Substitutions in an antibody Fv against zebrafish TBCC domain-containing protein 1

The binder covered a patch of β-strands and neighbouring loops on TBCC domain-containing protein 1 (tbccd1) from Danio rerio, a surface where aromatic and aliphatic side chains lay beside polar groups. All structures and outcomes were computed rather than measured, with each change judged from the predicted interface.

Target sequence: PPGSRLVLMSQVCKQTLAKDSEKLNDVNIKLHRCSEAFIYLLSPLWSVTLDKCRNSTLVLGPVRTSVHIQSCENVRVVCVAGRLTIGGSFNCTIHSLTPTRPLLLPGNASLTLGPFHTQYPTLEDHMASAGLAVVPNLWNQPLLFGV

Starting Fv sequences: VH: QVQLVQSGAEVKKPGASVKVSCKASGYTFTRYAMNWMRQAPGQGLEWMGWISPIFGITTYADKFQGRVTFTLDTSISTAYMELSRLRSDDTAVYYCARDYGFTWEFDYWGQGTLVTVSS VL: DVVMTQSPLSLPVTLGQPASISCRSSQSLVHSDGNTYLHWYLQKPGQSPQLLIYKVSNRDSGVPDRFSGSGSGTDFTLKISRVEAEDVGVYYCMQGTYYPYTFGQGTKLEIK

Folding the sequences together gives this model.
């Protein structure tokens, strides 16, 4: 069933990790302590959490529910997501398409937000399957909470 | 049929720059990364880095960081490698090669471009 | 950087006889995805390199079955069961697990 599985990707270092398998459809992803990595997860995903990652680049297929970025440093994220939450993160750049206001929790510094600007061959199909095919982009309207 | 056709040989003086082109045909250009390698005369192969059409994301080997720039022109399916502040030990044959499906296997290579750096 | 060490560097072989090339890496080449991205290339005289074996043991399309690859972790071998004249050239192992991607020094195979 959608959203019932968790895939943990821990300590991916100095590697390019690319997955576009249908086996990742509608799974929850946690990326933990990855560093100096390029990570491409080009499937429609249920949720994604980045925790304690540094000096890395992530390109995500559309995420139905939420992308959480916490305690990251020098990370670039490109995503289409239902919700975007960022906390405790330094010198990170997030390019997004999200129909909700990005939520900025305490502890962030030197964040850059920008609009989603990526294409890959099956992107439109993946956006439809994630329920994000025709939605407004609120990337530039962040909401500060507890700050 | 997949082909990678590179620009012709170049002779440069130390301190100059060179830009090598690599024109792709026979496949969907935007689905594969382009890698660059070089081979000095009588020497082995050296990986210089890669560029992905997704976001124009690049990775340069540390040795070349600050001197090399990879770019793409997707409208003409062409990749470029520019190397600046040339030295005599940059004399080499430069190759482009595509990266099959993020597997880091270089299944098709360009014919090579000889760059000679001499005073 | 991962250092790739080939042996021998020069390999004279009699036609029809077997040949074996060793490749060792300075650290395990097992990727976080479980694959081992160790590849073999042949550069024939005057030509660009061509892919022979990918991910340790898989022959690329059109590569004769007299070529085989094996190994794991840090130790890898390319074997040619019976050497033919068209096999002359320089063989390179290459790792694609950790950037920067690196090649071995090359093994020059010659017919003696």
């Amino acid at each position: 069933p959608p959203g019932s599985r968790l895939v943990l990707m821990s300590q991916v270092c100095k590697q390019t990790l690319a997955k576009d398998s249908e086996k990742l459809n509608d799974v929850n992803i946690k990326l933990h302590r990855c560093s100096e990595a390029f990570i491409y997860l080009l499937s429609p995903l249920w949720s994604v959490t980045l925790d304690k990652c540094r000096n890395s680049t992530l390109v995500l297929g559309p995420v139905r529910t939420s992308v959480h970025i916490q305690s990251c440093e020098n990370v670039r994220v490109v995503c289409v997501a239902g919700r975007l939450t960022i906390g405790g993160s330094f010198n990170c750049t997030i390019h997004s398409l999200t129909p909700t206001r990005p939520l900025l929790l305490p502890g962030n510094a030197s964040l850059t937000l920008g609009p989603f600007h990526t294409q890959y061959p099956t992107l439109e199909d993946h956006m439809a399957s994630a329920g994000l095919a025709v939605v407004p982009n609120l990337w530039n309207q962040p909401l500060l909470f507890g700050v | 049929q997949v082909q990678l056709v590179q620009s012709g040989a170049e002779v440069k003086k130390p301190g100059a720059s060179v830009k090598v082109s690599c024109k792709a045909s026979g496949y969907t250009f935007t689905r594969y990364a382009m890698n660059w390698m070089r081979q000095a005369p009588g020497q082995g192969l050296e990986w210089m880095g890669w560029i992905s059409p997704i976001f124009g994301i690049t990775t340069y080997a540390d040795k070349f960081q600050g001197r090399v720039t990879f770019t793409l022109d997707t409208s003409i399916s062409t990749a470029y490698m520019e190397l600046s502040r040339l030295r005599s030990d940059d004399t080499a044959v430069y190759y482009c090669a595509r990266d099959y499906g993020f597997t880091w296997e270089f299944d098709y290579w360009g014919q090579g471009t000889l760059v000679t750096v001499s005073s | 950087d991962v250092v790739m060490t080939q042996s021998p560097l020069s390999l004279p072989v009699t036609l029809g006889q077997p040949a074996s090339i060793s490749c060792r890496s300075s650290q395990s080449l097992v990727h976080s995805d479980g694959n081992t991205y160790l590849h073999w290339y042949l550069q024939k005289p005057g030509q660009s390199p061509q892919l022979l074996i990918y991910k340790v043991s898989n022959r690329d399309s059109g590569v004769p079955d007299r070529f085989s690859g094996s190994g794991s972790g840090t130790d890898f071998t390319l074997k040619i069961s019976r050497v033919e004249a068209e096999d002359v050239g320089v063989y390179y192992c290459m790792q694609g697990t950790y950037y920067p991607y690196t090649f071995g020094q090359g093994t020059k195979l010659e017919i003696k």

Residues were numbered sequentially along each chain, without an antibody numbering scheme, and those of the binder are labelled heavy or light.

In the starting model, heavy CDR2 lay across target Phe38, Tyr40, Val59, Thr118 and Tyr120, while heavy CDR3 met target Thr16, Ala18 and Tyr40. Light CDR1 and CDR3 ran along the target segment from Lys14 to Leu17. Each variant was made from, and compared with, the working design, meaning the best design up to that point.

1. With light p.Ser32Val and p.Thr97Leu, predicted binding came out weaker than for the starting design, and both were discarded. Light Ser32 had hydrogen-bonded to target Gln15 through its backbone and side chain, while light Thr97 had only grazed target Lys14 and Gln15. The variant could not be placed reliably, so its contacts were unknown. Loss of the serine hydroxyl or crowding by leucine may have been responsible.

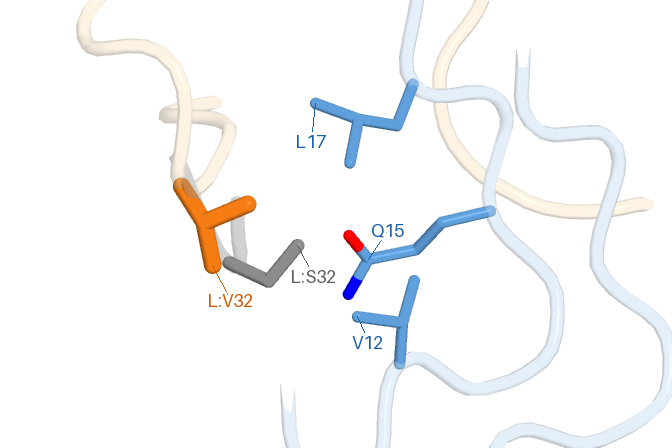
Light p.Ser32Val near target Val12, Gln15 and Leu17, with the old side chain in gray, the new one in orange and target residues in blue. Each close-up shows one of several predicted models, with close polar atoms joined by dashes; some don't hold up in repeat predictions, and the text doesn't count them.

2. Swapping in heavy p.Phe55Leu and light p.Tyr99Met left predicted binding about equal, and neither was kept. Heavy Leu55 preserved the packing against target Val59 and Thr118 and added Val78. Light Met99 lost the tyrosine's hydrogen bond to the target Glu36 backbone, but retained the backbone bond to Lys14 and packed against Lys14, Gln15 and Phe38. Nearby contacts also shifted, including a new hydrogen bond from light His31 to target Gln15. Both sites seemed to tolerate a nonaromatic hydrophobic side chain, at least in combination.

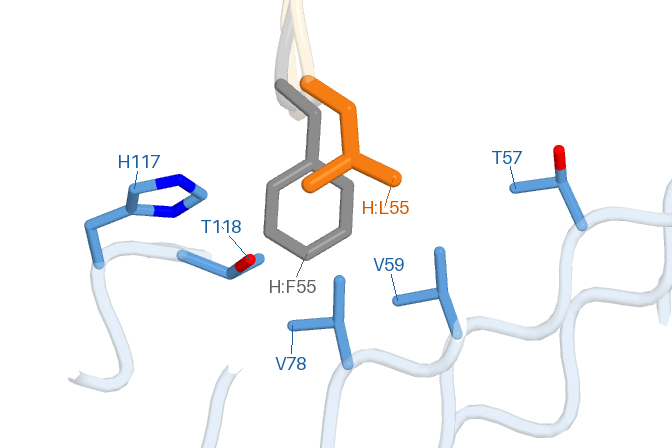
Heavy p.Phe55Leu among target Thr57, Val59, Val78, His117 and Thr118.

3. Carrying heavy p.Gly101Arg, the modelled complex appeared as stable as that of the working design. This CDR3 glycine had made no steady target contact, whereas arginine formed a salt bridge with target Asp20, and heavy Ser52 gained packing against target Tyr40. The cost of desolvating and ordering a long charged side chain may have offset the bridge. The substitution was not retained.

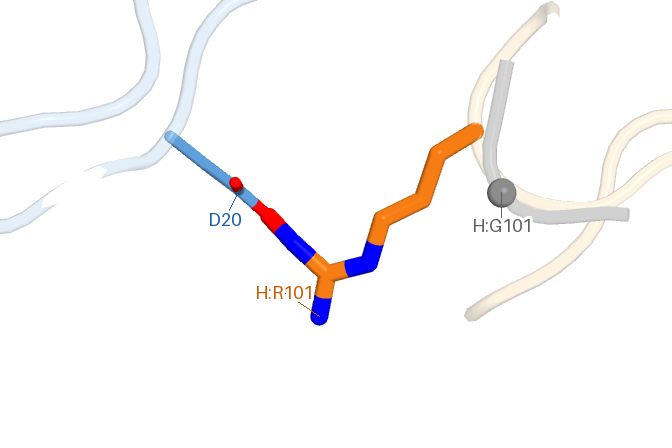
Heavy p.Gly101Arg and target Asp20.

4. Light p.Ser32Thr and p.Tyr101Trp left predicted binding flat against the working design, and both were set aside. Light Thr32 kept a side-chain hydrogen bond to target Gln15, lost the backbone one and gained packing against Val12. Light Trp101, like the tyrosine before it, merely brushed target Thr16. The contrast with valine suggested a use for the hydroxyl at light position 32, although the accompanying substitutions differed.

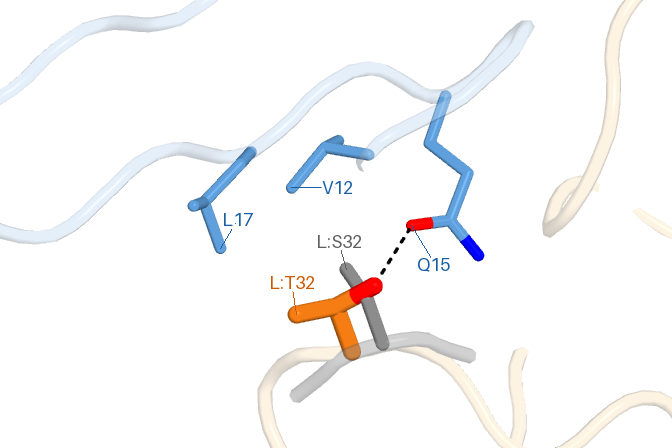
Light p.Ser32Thr beside target Val12, Gln15 and Leu17.

5. With heavy p.Ile57Thr and p.Thr58Glu, computed binding came out stronger, and the variant became the working design. Heavy Ile57 had packed against target Phe38, but threonine instead hydrogen-bonded to Tyr40. Heavy position 58 remained at the fringe of target Phe38, and light Tyr99 gained a hydrogen bond to target Thr16. A small polar partner for the target tyrosine offered a plausible explanation, though this variant did not separate the two substitutions.

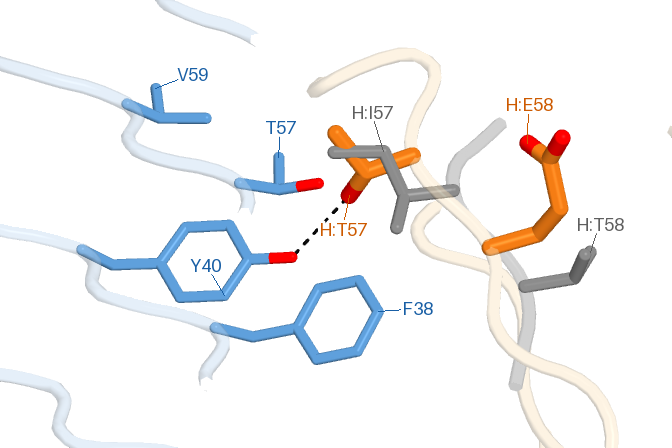
Heavy p.Ile57Thr and p.Thr58Glu with target Phe38, Tyr40, Thr57 and Val59.

6. Swapping in heavy p.Ile54Met and p.Phe55Arg with light p.Tyr99Gln gave a far weaker predicted binder, which was discarded. Heavy Ile54 had rested on target Tyr120, and heavy Phe55 on target Tyr40, Leu42, Val59 and Thr118. Light Tyr99 had packed against target Lys14, Gln15, Thr16 and Phe38, with hydrogen bonds to Lys14 and Thr16. The new binding arrangement was too uncertain to interpret. Placing a charge on a largely hydrophobic patch and exchanging a broad ring for a polar amide were both plausible causes.

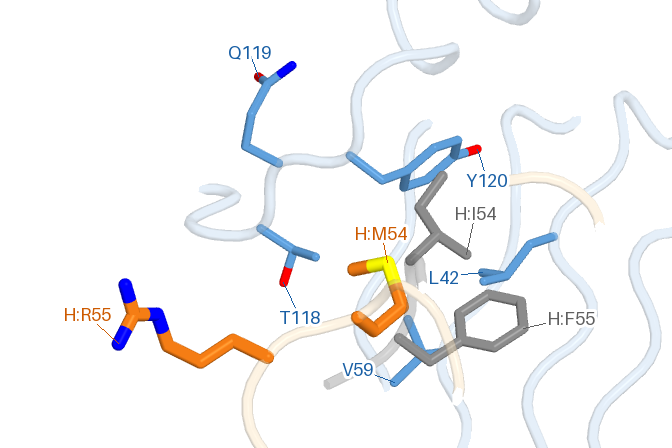
Heavy p.Ile54Met and p.Phe55Arg near target Leu42, Val59, Thr118, Gln119 and Tyr120, with the old binder laid onto the new pose.

7. Carrying heavy p.Glu58Thr and p.Thr59Arg with light p.Asn35Lys, the complex was predicted to be about as stable as before, and the working design stood. Heavy Arg59 packed against target Phe38 as threonine had, heavy position 58 stayed marginal, and light position 35 made no steady contact in either form. The interface thus accommodated extra positive charge without evident benefit.

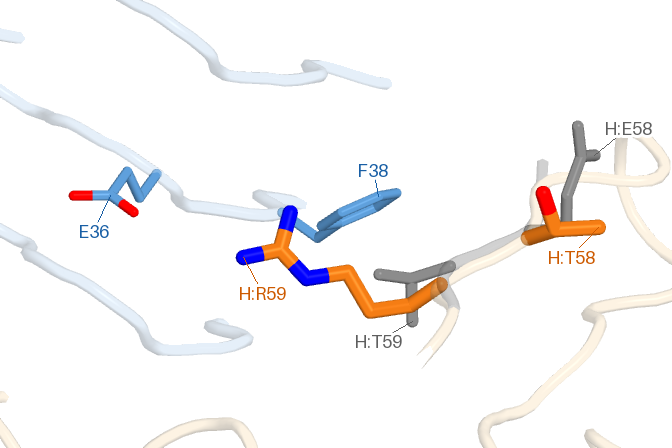
Heavy p.Thr59Arg and p.Glu58Thr near target Glu36 and Phe38.

8. Heavy p.Thr59Lys and p.Thr103Lys with light p.Asn35Lys sent predicted binding sharply up, and all three entered the working design. Heavy Lys59 maintained the packing against target Phe38, while heavy position 103 and light position 35 had no steady contact before or after. Elsewhere, the backbone of light Thr97 gained a hydrogen bond to target Gln15. These contacts did not explain so large a gain. Altered loop shape or longer-range electrostatics may have contributed, but no single lysine could be credited.

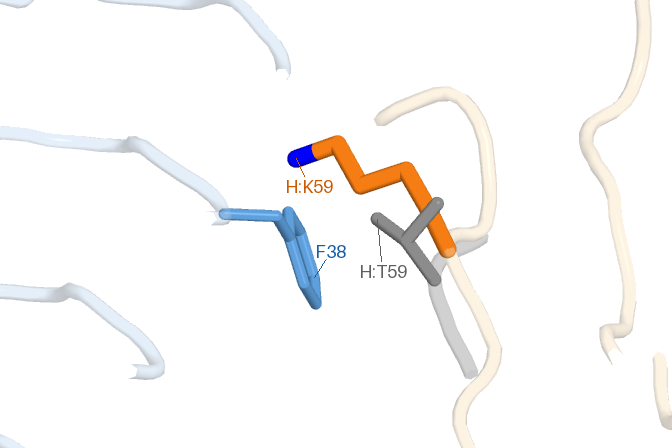
Heavy p.Thr59Lys beside target Phe38.

9. With heavy p.Ala33Val and p.Ser52Asn, expected binding came out about equal to that of the working design, and neither was kept. Neither original residue had steadily contacted the target, nor did heavy Val33. Heavy Asn52 formed a hydrogen bond to target Tyr40, which perhaps added little because that tyrosine already had a partner in heavy Thr57.

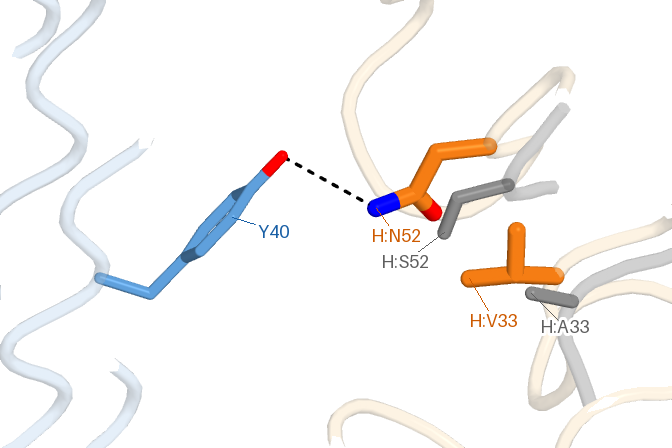
Heavy p.Ser52Asn and p.Ala33Val with target Tyr40.

10. Swapping in heavy p.Glu58Thr alone left an equally good predicted binder, so glutamate stayed. Either residue only skimmed target Phe38, and new packing between heavy Arg31 and target Pro121 brought no evident advantage. This neutral reversion suggested that heavy Thr57 had been the more useful part of variant 5.

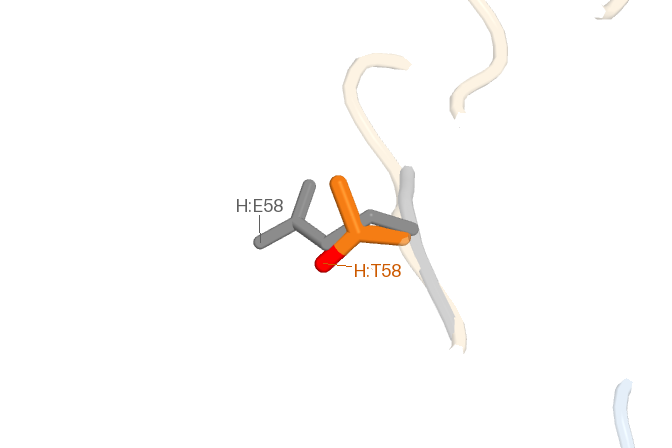
Heavy p.Glu58Thr, with no target residue close enough to be drawn.

11. Carrying heavy p.Gly56Asp and p.Asp62Gln, the modelled complex appeared as stable as before, and the pair was not adopted. Neither the CDR2 site nor the framework site touched the target steadily in either form. Heavy Ile54 and Phe55 gained packing against target Tyr120, and heavy Arg31 against target Pro121, but these loop contacts apparently counted for little.

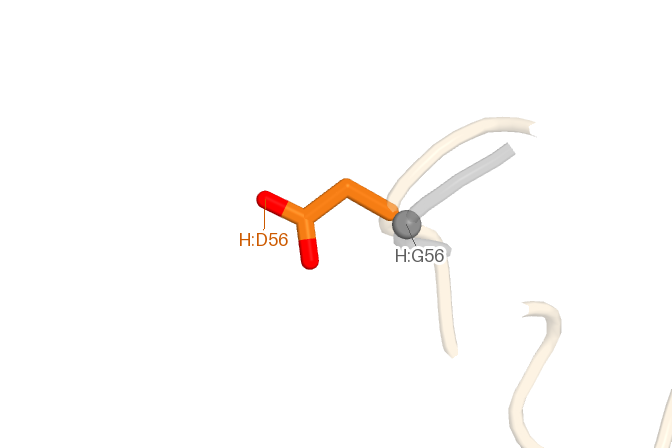
Heavy p.Gly56Asp, with no target residue within drawing distance.

12. Heavy p.Ala33Tyr brought predicted binding down and was rejected. Alanine had made no steady contact, whereas tyrosine hydrogen-bonded to target Tyr40, and heavy Phe55 lost its packing against target Leu42. Since valine had been tolerated here, the much larger ring may have disturbed neighbouring packing by more than its hydrogen bond repaid.

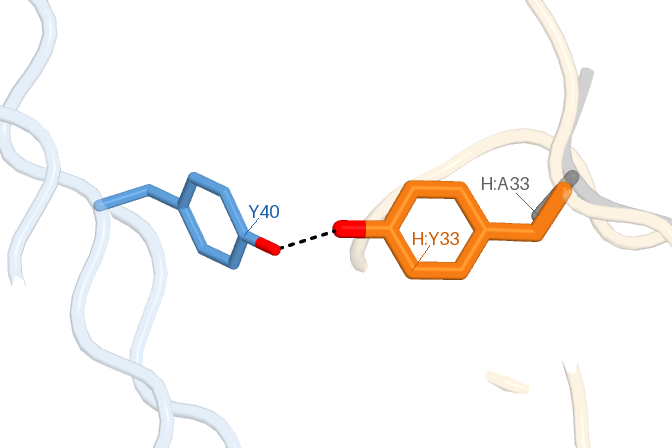
Heavy p.Ala33Tyr beside target Tyr40.

13. With heavy p.Thr30Ser, p.Met34Ile and p.Gly56Asp and light p.Gly34Asp, predicted binding came out slightly stronger, and all four were carried forward. None of the original residues had made steady contact, and among the new ones only heavy Asp56 reached the target, just grazing Arg76. Weak charge attraction was possible, but the same aspartate had brought no gain in variant 11, so the small improvement remained unexplained.

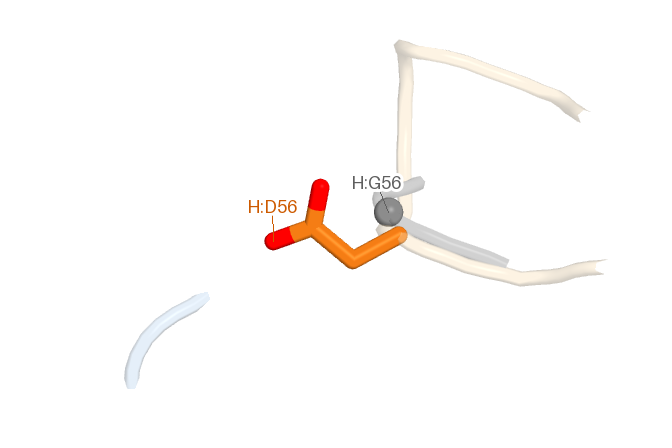
Heavy p.Gly56Asp, with no target residue near enough to appear.

14. Swapping in heavy p.Ala33Val and p.Ile34Met left predicted binding about the same, and the working design was retained. Neither CDR1 position contacted the target steadily before or after. Valine again seemed acceptable at heavy position 33, and the return to methionine suggested that heavy Ile34 was not essential.

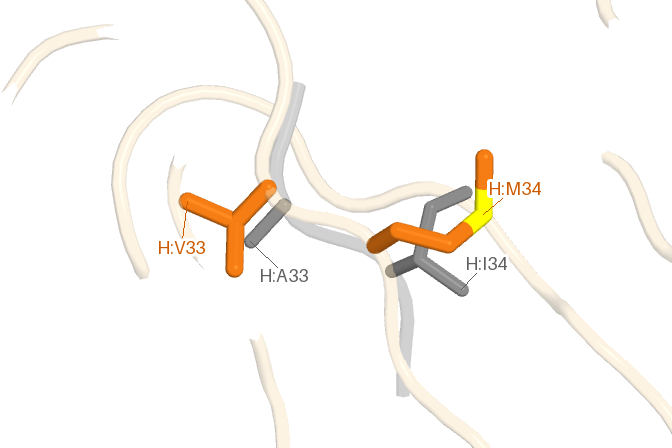
Heavy p.Ala33Val and p.Ile34Met, with no target residue close enough to be shown.

Variant 13 was the best design overall. It carried heavy p.Thr30Ser, p.Met34Ile, p.Gly56Asp, p.Ile57Thr, p.Thr58Glu, p.Thr59Lys and p.Thr103Lys, together with light p.Gly34Asp and p.Asn35Lys. Its predicted binding was far stronger than that of the starting design, although confidence in the modelled interface was moderate.

Final Fv sequences: VH: QVQLVQSGAEVKKPGASVKVSCKASGYTFSRYAINWMRQAPGQGLEWMGWISPIFDTEKYADKFQGRVTFTLDTSISTAYMELSRLRSDDTAVYYCARDYGFKWEFDYWGQGTLVTVSS VL: DVVMTQSPLSLPVTLGQPASISCRSSQSLVHSDDKTYLHWYLQKPGQSPQLLIYKVSNRDSGVPDRFSGSGSGTDFTLKISRVEAEDVGVYYCMQGTYYPYTFGQGTKLEIK

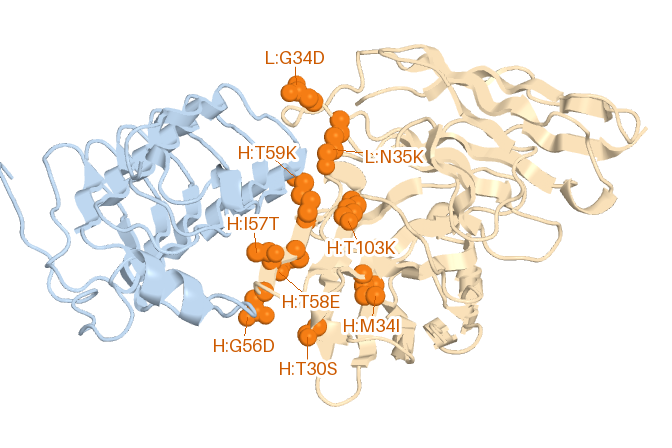
The whole final complex, with the target in pale blue, the binder in pale orange and side chains that differ from the start as orange spheres.

The predictions favored a binder that engaged two adjoining parts of this target. Along target Lys14 to Leu17, light His31, Ser32, Thr97 and Tyr99 supplied hydrogen bonds, supported by packing from light Tyr98 and heavy Phe102 and Trp104. A small hydroxyl-bearing residue seemed to suit light position 32, and a large, mostly hydrophobic one light position 99. Around target Phe38, Tyr40, Leu42 and Val59, the favored arrangement combined heavy Trp50, a hydrophobic residue at heavy position 55 and a threonine at heavy position 57 that hydrogen-bonded to Tyr40. Lysines at heavy positions 59 and 103 and light position 35 were favored as a set.

The predictions argued against a bulky ring at heavy position 33. Less specifically, they disfavored the combination of aliphatic residues at light positions 32 and 97, and the one that put methionine and arginine at heavy positions 54 and 55 with glutamine at light position 99. An added salt bridge or hydrogen bond did not by itself ensure stronger predicted binding.